# Shaping a minibinder for a YgiT-type zinc finger

The target was a bacterial YgiT-type zinc finger domain protein: MECLYCKGQMKRGVAPFSIDYHGCHVSWDAIPAWVCEQCGEPLFEAAEVDKIQAALAALDTVTHDVENVPPSPITA

The starting minibinder was: SRELRREIRELLEFVKELQRRLNAIDEESPEKGELASELERLRVDVILDLKYIGEGQEEIYRSLRKEAEELEKRVREIEAAN

This is the structural model for those sequences.
């Protein structure tokens, strides 16, 4: 599979992801991803996106009750 | 596609601009708070669509763009009330 940004070869691997959401910094060290061997750009499939969205949905209740987020889970 | 990801990046910048416009309003209200929360969620959804590989990316983009247009209307309403 070719990288959409640089035409390099995409390989199955893992990549980090982080995002600021509702004043919290959330990060994952290793999420299954397609990673470009040339430029390093990661792309995620639906299963991984669903997992990220589910974790961030827990922070939607934080906008009403709680300000802090636990450290990100580590995926083996 | 490259063109779709460019459009998604443009949408991300538009959502960030809506956040800036809303934050510039020197008013506190339940409507502003709700809109700020919806814009924050939309920003995340656009970022994830940009990093997504799979079926339905264009349909997801169109839904997110429609939501952004609806949220802009609400930003305009609050701006007009000030």

Nothing was measured in a lab: all structures were computed, and each outcome reflects a prediction model's assessment of the interface.

## Helix 2 and its neighbours

The first design changed the binder's second helix with R43Q and L48V. Arg43 had hydrogen-bonded to the backbone of target Asp20, and Leu48 had nestled among target Phe17, Val49, Ile52 and Gln53. The pair was predicted to diminish binding, so the starting sequence remained the template, the best design so far and the basis for the next. Gln43 made no lasting contact, and Val48 reached only target Val49 and Gln53. Either shortened side chain could explain the decline.

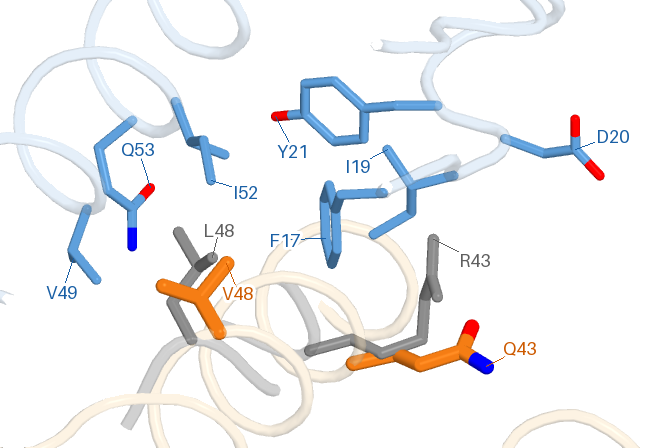
L48V and R43Q near target Phe17, Asp20, Val49, Ile52 and Gln53, with old side chains gray, new ones orange and target residues blue. The close-ups each come from a single predicted structure, whose polar contacts are dashed; only those that persist from model to model count as bonds in the text.

Next came I53P and K73R. Binder Ile53, in the loop after helix 2, had touched target Met1, Leu43 and Phe44 and shared a backbone hydrogen bond with Phe44, while Lys73 on helix 3 had no steady partner. By the model, this design was far less likely to bind. It could not be placed reliably on the target, but proline is the natural suspect, since it restricts the backbone and has no amide hydrogen to donate.

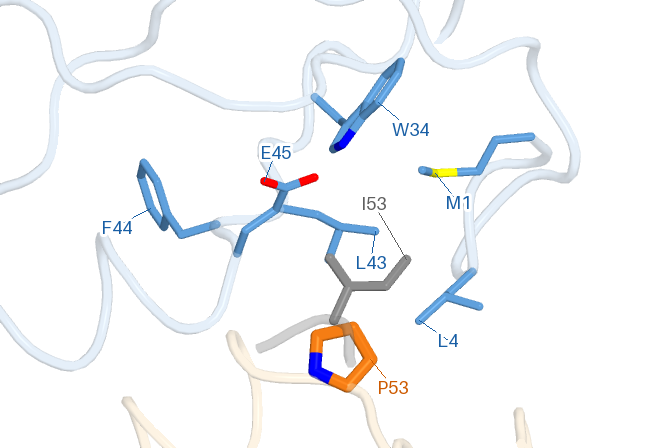
I53P beside target Met1, Leu43, Phe44 and Glu45.

S37T and L48M altered a helix 2 serine that grazed target His22 and the leucine beside target Phe17. The result was predicted to be neutral, and the template was kept. Thr37 still only brushed that histidine, and Met48 retained all of leucine's partners, suggesting that a flexible hydrophobic chain of sufficient length can serve here.

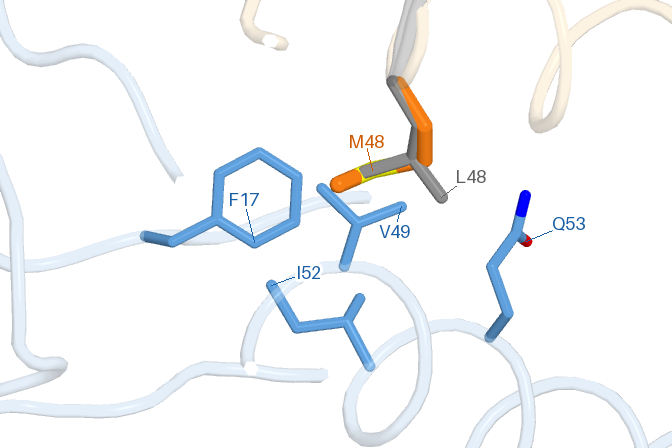
L48M among target Phe17, Val49, Ile52 and Gln53.

R5K and R41I replaced two arginines. Arg5 on helix 1 had rested against target Leu4, Tyr5 and Leu43, while Arg41 on helix 2 had touched target Tyr21 and formed a salt bridge with target Asp60. The model judged the combination deleterious. Lys5 kept only target Leu4, and Ile41 kept target Tyr21 without the salt bridge. Reduced packing, the missing charge or both may have mattered.

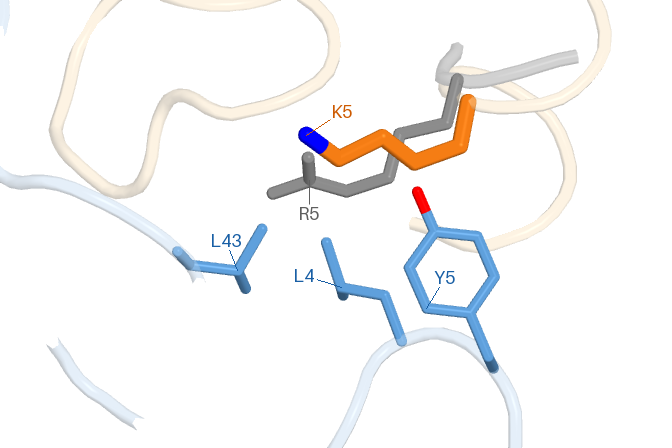
R5K next to target Leu4, Tyr5 and Leu43.

## The loop and the flanking helices

Another design combined Y52M in the loop with L64Y on helix 3. Tyr52 had lain against target Glu45 and Ala46, and Leu64 had made no stable contact. Together they were predicted to boost binding, and this design became the template. Met52 settled on target Ala46 and Val49, while Tyr64 hydrogen-bonded to target Gln53. Methionine plausibly suited the small nonpolar patch, and tyrosine offered reach and a hydroxyl group, but neither was tested alone.

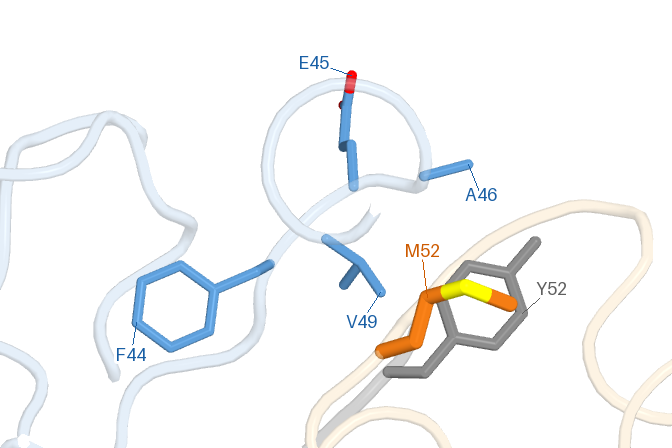
Y52M with target Phe44, Glu45, Ala46 and Val49.

R5M and L48M were made on this new template, where Arg5 leaned on target Leu4 and Leu48 still met target Phe17, Val49, Ile52 and Gln53. Predicted binding fell. Met5 touched target Leu4 and Tyr5, and Met48 kept leucine's partners, but binder Val44 lost target Leu56 and Tyr64 lost its hydrogen bond. Because L48M had appeared in a neutral design, R5M is the likelier cause, although the template had since changed.

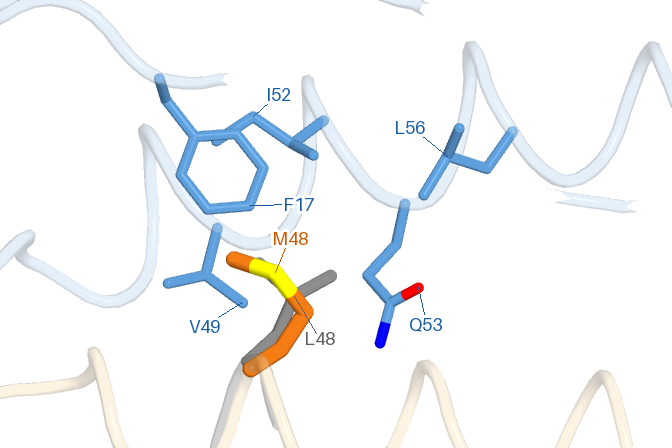
L48M with target Phe17, Val49, Ile52, Gln53 and Leu56.

R5H and R43E exchanged the arginines that contacted target Leu4 and the target Asp20 backbone, respectively. The model found this design less likely to bind. His5 packed against and hydrogen-bonded to target Tyr5, but Glu43 had no steady partner. Glutamate cannot normally donate a hydrogen bond and might be repelled by the target's aspartate, though the loss of Arg5 may also have contributed.

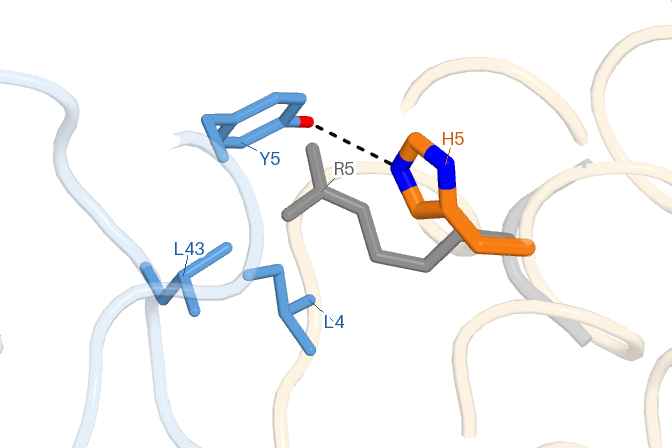
R5H alongside target Leu4, Tyr5 and Leu43.

With S37E and M52N, the changes fell on the serine skimming target His22 and the methionine covering target Ala46 and Val49. They were predicted to be strongly deleterious. Glu37 only grazed target His64, Asn52 held target Val49 alone, and binder Tyr64 lost its hydrogen bond. A short polar amide is probably a poor cover for a nonpolar patch, and the added negative charge may have cost something too.

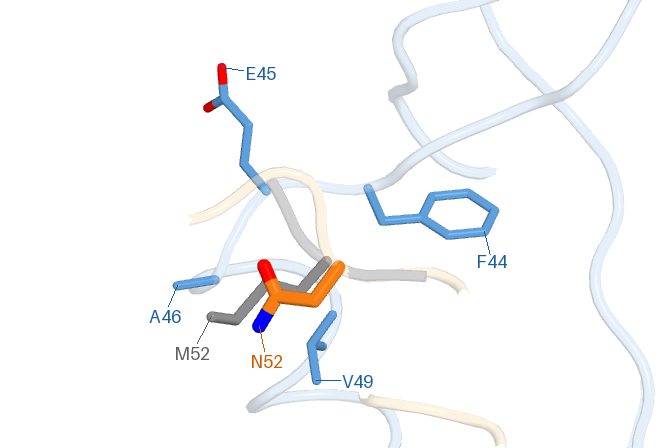
M52N near target Phe44, Glu45, Ala46 and Val49.

## Along helix 2 and into the loop

V44F and D45N sat side by side in helix 2. Val44 had fitted among target Ile19, Tyr21 and Leu56, and Asp45 had hydrogen-bonded to target Gln53. Computed binding dropped sharply. Asn45 preserved that bond and Phe44 reached target Phe17, Ile19, Ile52 and Leu56, yet binder Glu40 and Arg43 lost their bonds to the target backbone. The bulky ring may have made its contacts at the price of displacing that stretch of helix.

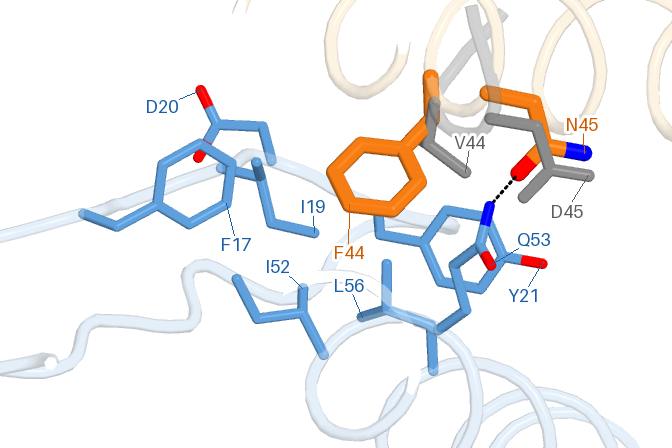
V44F and D45N facing target Phe17, Ile19, Tyr21, Ile52, Gln53 and Leu56.

The next design paired K16E, at a helix 1 position without steady contact, with M52V, at the loop position over target Ala46 and Val49. It was much less likely to bind, by the model. Val52 retained only target Val49, binder Glu40 left target His22, and the binder's N-terminus formed new backbone bonds with target Leu4 and Tyr5. Like asparagine, valine may have been too short to span the patch, although the charge reversal cannot be excluded.

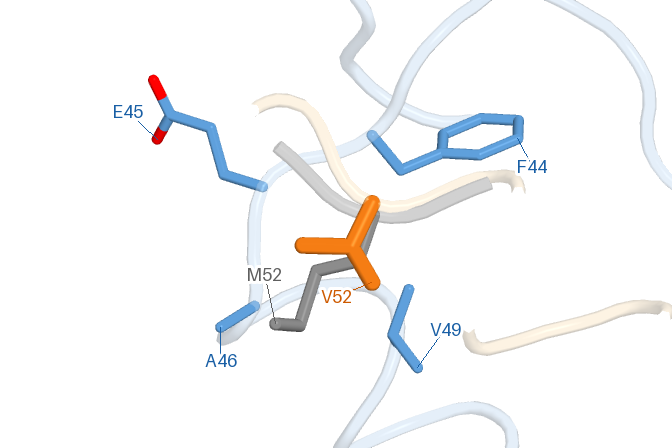
M52V beside target Phe44, Glu45, Ala46 and Val49.

R41H and D45H put histidines where Arg41 had paired with target Asp60 and Asp45 had bonded to target Gln53. A large loss of binding was predicted. Both histidines made only glancing contacts, and binder Tyr64 also let go of target Gln53. Histidine is shorter than arginine and mostly uncharged, so it probably could not reproduce the original polar network.

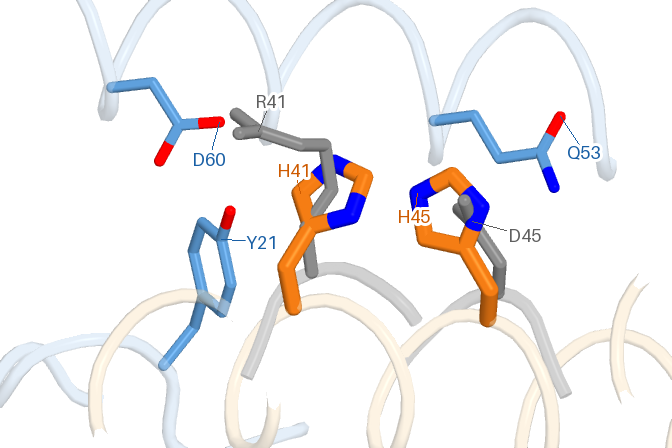
R41H and D45H opposite target Tyr21, Gln53 and Asp60.

S37D and I53P followed. Ser37 had lightly touched target His22, while Ile53 had contacted target Met1, Leu43 and Glu45 and bonded to the target Phe44 backbone. These mutations were predicted to diminish binding greatly. Asp37 sat against the histidine, but Pro53 merely skimmed the target and the backbone bond disappeared. Both designs containing this proline fared badly, which points to a need for the loop's backbone pairing.

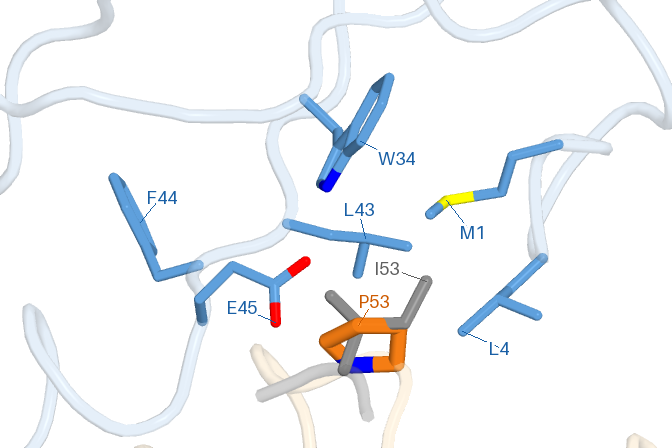
I53P with target Met1, Trp34, Leu43, Phe44 and Glu45.

R2E and E40L changed a helix 1 arginine that brushed target Leu4 and Lys7, and a helix 2 glutamate that lay against target Tyr21 and His22 and bonded to the latter's backbone. The prediction was strongly deleterious. Glu2 had no lasting contact, and Leu40 kept the packing without the hydrogen bond. Binder Arg43 and Ile47 also lost target Asp20 and Ile19, respectively, so Glu40 may have helped position the helix, though its effect was not isolated.

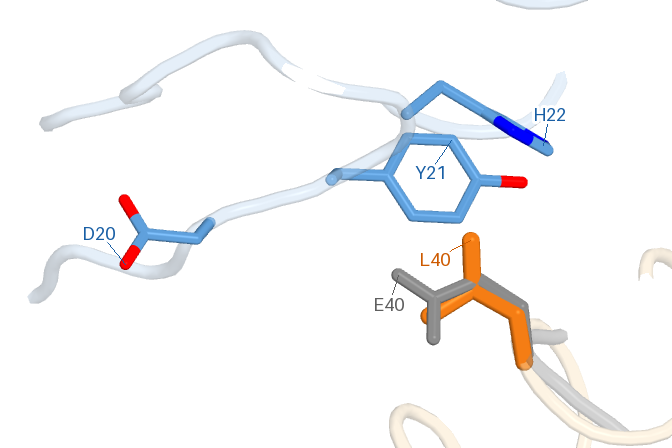
E40L next to target Asp20, Tyr21 and His22.

## Around target Phe17 and Phe44

K51L, at the end of helix 2, came with I60K on helix 3. Lys51 had lain against target Phe17 and Phe44 and shared a backbone hydrogen bond with the latter, while Ile60 had no steady partner. By the model, this design was more likely to bind, and it took over as the template. Leu51 preserved lysine's contacts, and Lys60 formed a salt bridge with target Asp50. The gain could reflect a nonpolar side chain beside the aromatic rings, the new charge pair or both.

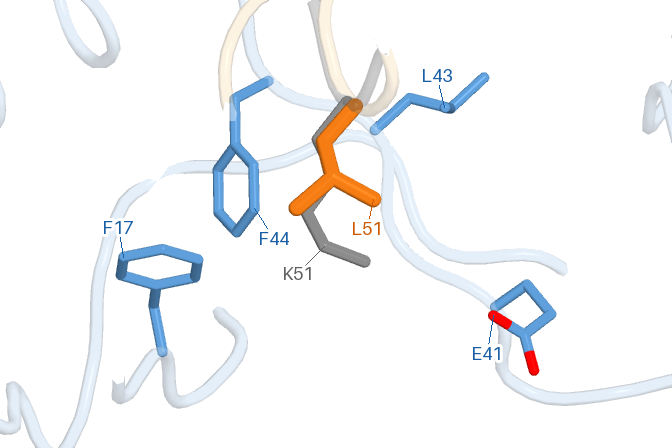
K51L among target Phe17, Glu41, Leu43 and Phe44.

L48V and L51I then replaced two leucines. Leu48 had touched target Phe17, Ile52 and Gln53, and Leu51 had met target Phe17 and Phe44. Modelled binding declined steeply. Ile51 held the same contacts, but Val48 again reached only target Val49 and Gln53, and the salt bridges to target Asp50 and Asp60 vanished along with binder Tyr64's hydrogen bond. Valine's short reach may be responsible, and both replacements branch close to the backbone, which helices tend to tolerate less well.

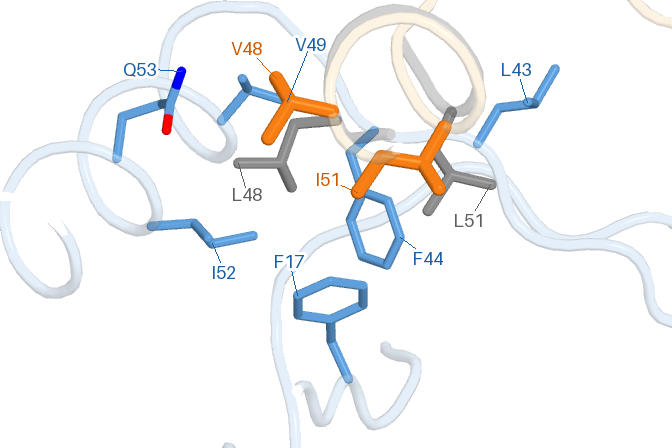
L51I and L48V near target Phe17, Phe44, Val49, Ile52 and Gln53.

V44I and L51V enlarged the residue among target Ile19, Tyr21 and Leu56 and shrank the one beside the target's two phenylalanines. The model rated the design far less likely to bind. Val51 retained its partners, but Ile44 lost target Leu56, and binder Arg41 and Asp45 lost their polar links. Small changes in shape at either site may have altered how the helix sat.

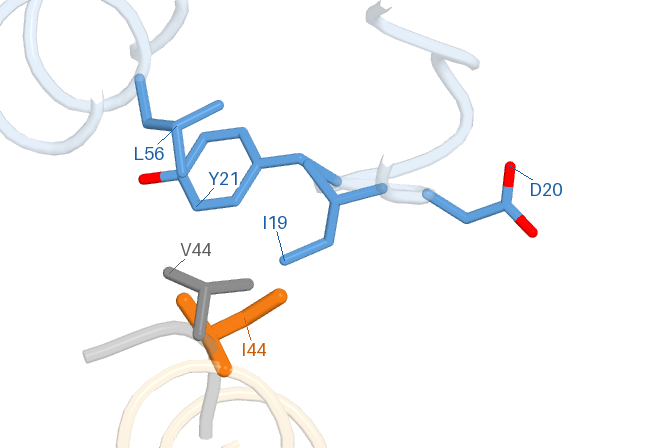
V44I facing target Ile19, Asp20, Tyr21 and Leu56.

V44A and I53V trimmed the same valine, along with the loop isoleucine that contacted target Met1, Leu43 and Glu45. This was predicted to weaken binding substantially. Ala44 touched only target Tyr21, Val53 moved to target Val49, and the backbone pairing with target Phe44 passed from binder Leu51 and position 53 to Met52. The loop appears to have slipped out of register, perhaps because the smaller side chains no longer held the binder in place.

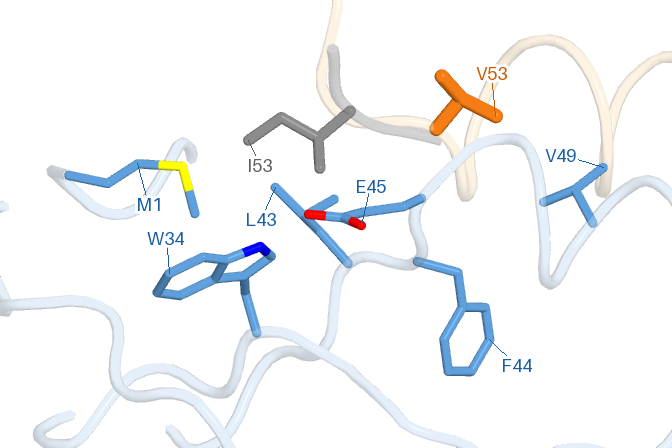
I53V with target Met1, Leu43, Phe44, Glu45 and Val49.

E17R on helix 1 and L50Q on helix 2 changed residues with no steady target contact. The pair was predicted to be highly deleterious. Arg17 found no partner and Gln50 just grazed target Tyr5, while binder Lys60 and Tyr64 lost their polar links. Contacts at the mutated sites do not explain the result, though Leu50 may have supported the binder's own fold.

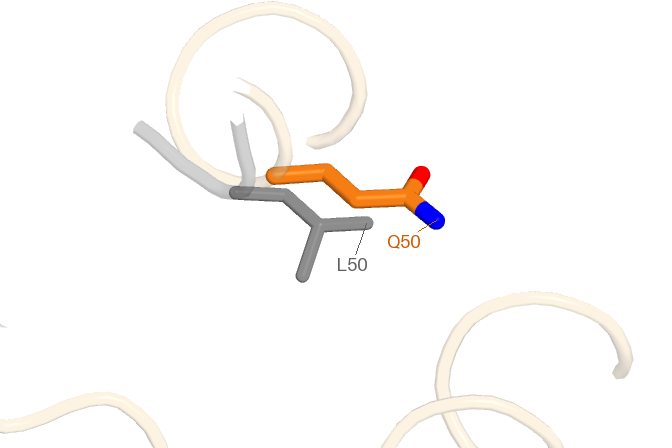
L50Q, with no target residue near enough to be drawn.

## The whole interface

The best design overall carried Y52M, L64Y, K51L and I60K. It had a confidently modelled interface and was predicted to be more likely to bind than the starting design.

Its sequence was: SRELRREIRELLEFVKELQRRLNAIDEESPEKGELASELERLRVDVILDLLMIGEGQEEKYRSYRKEAEELEKRVREIEAAN

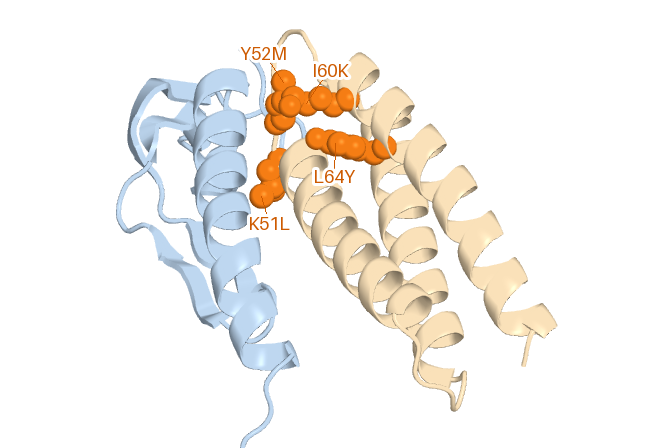
The final complex, with the target pale blue, the binder pale orange and the side chains changed by K51L, Y52M, I60K and L64Y as orange spheres.

Because mutations came in pairs, preferences at single positions are inferences. The predictions favored a closely fitted hydrophobic centre: valine at binder position 44 against target Ile19, Tyr21 and Leu56, the unchanged Ile47 beside it, and leucine, or possibly methionine, at 48 to reach target Phe17 and Ile52. Further along, they favored Leu51 against target Phe17 and Phe44, Met52 across target Ala46 and Val49, and Ile53 against target Met1 and Leu43, with the backbones of 51 and 53 bonded to target Phe44.

Around that centre, the model preferred matched polar groups. Binder Glu40 and Arg43 bonded to the target backbone at His22 and Asp20, binder Asp45 and Tyr64 shared target Gln53, and positive charges at binder positions 41 and 60 met target Asp60 and Asp50. Arginine was also favored at position 5, beside target Leu4.

The predictions argued against proline at 53, short side chains at 48 and 52, resizing Val44, branching near the backbone at 51, and giving up the surrounding hydrogen bonds and salt bridges, even in exchange for more hydrophobic contact.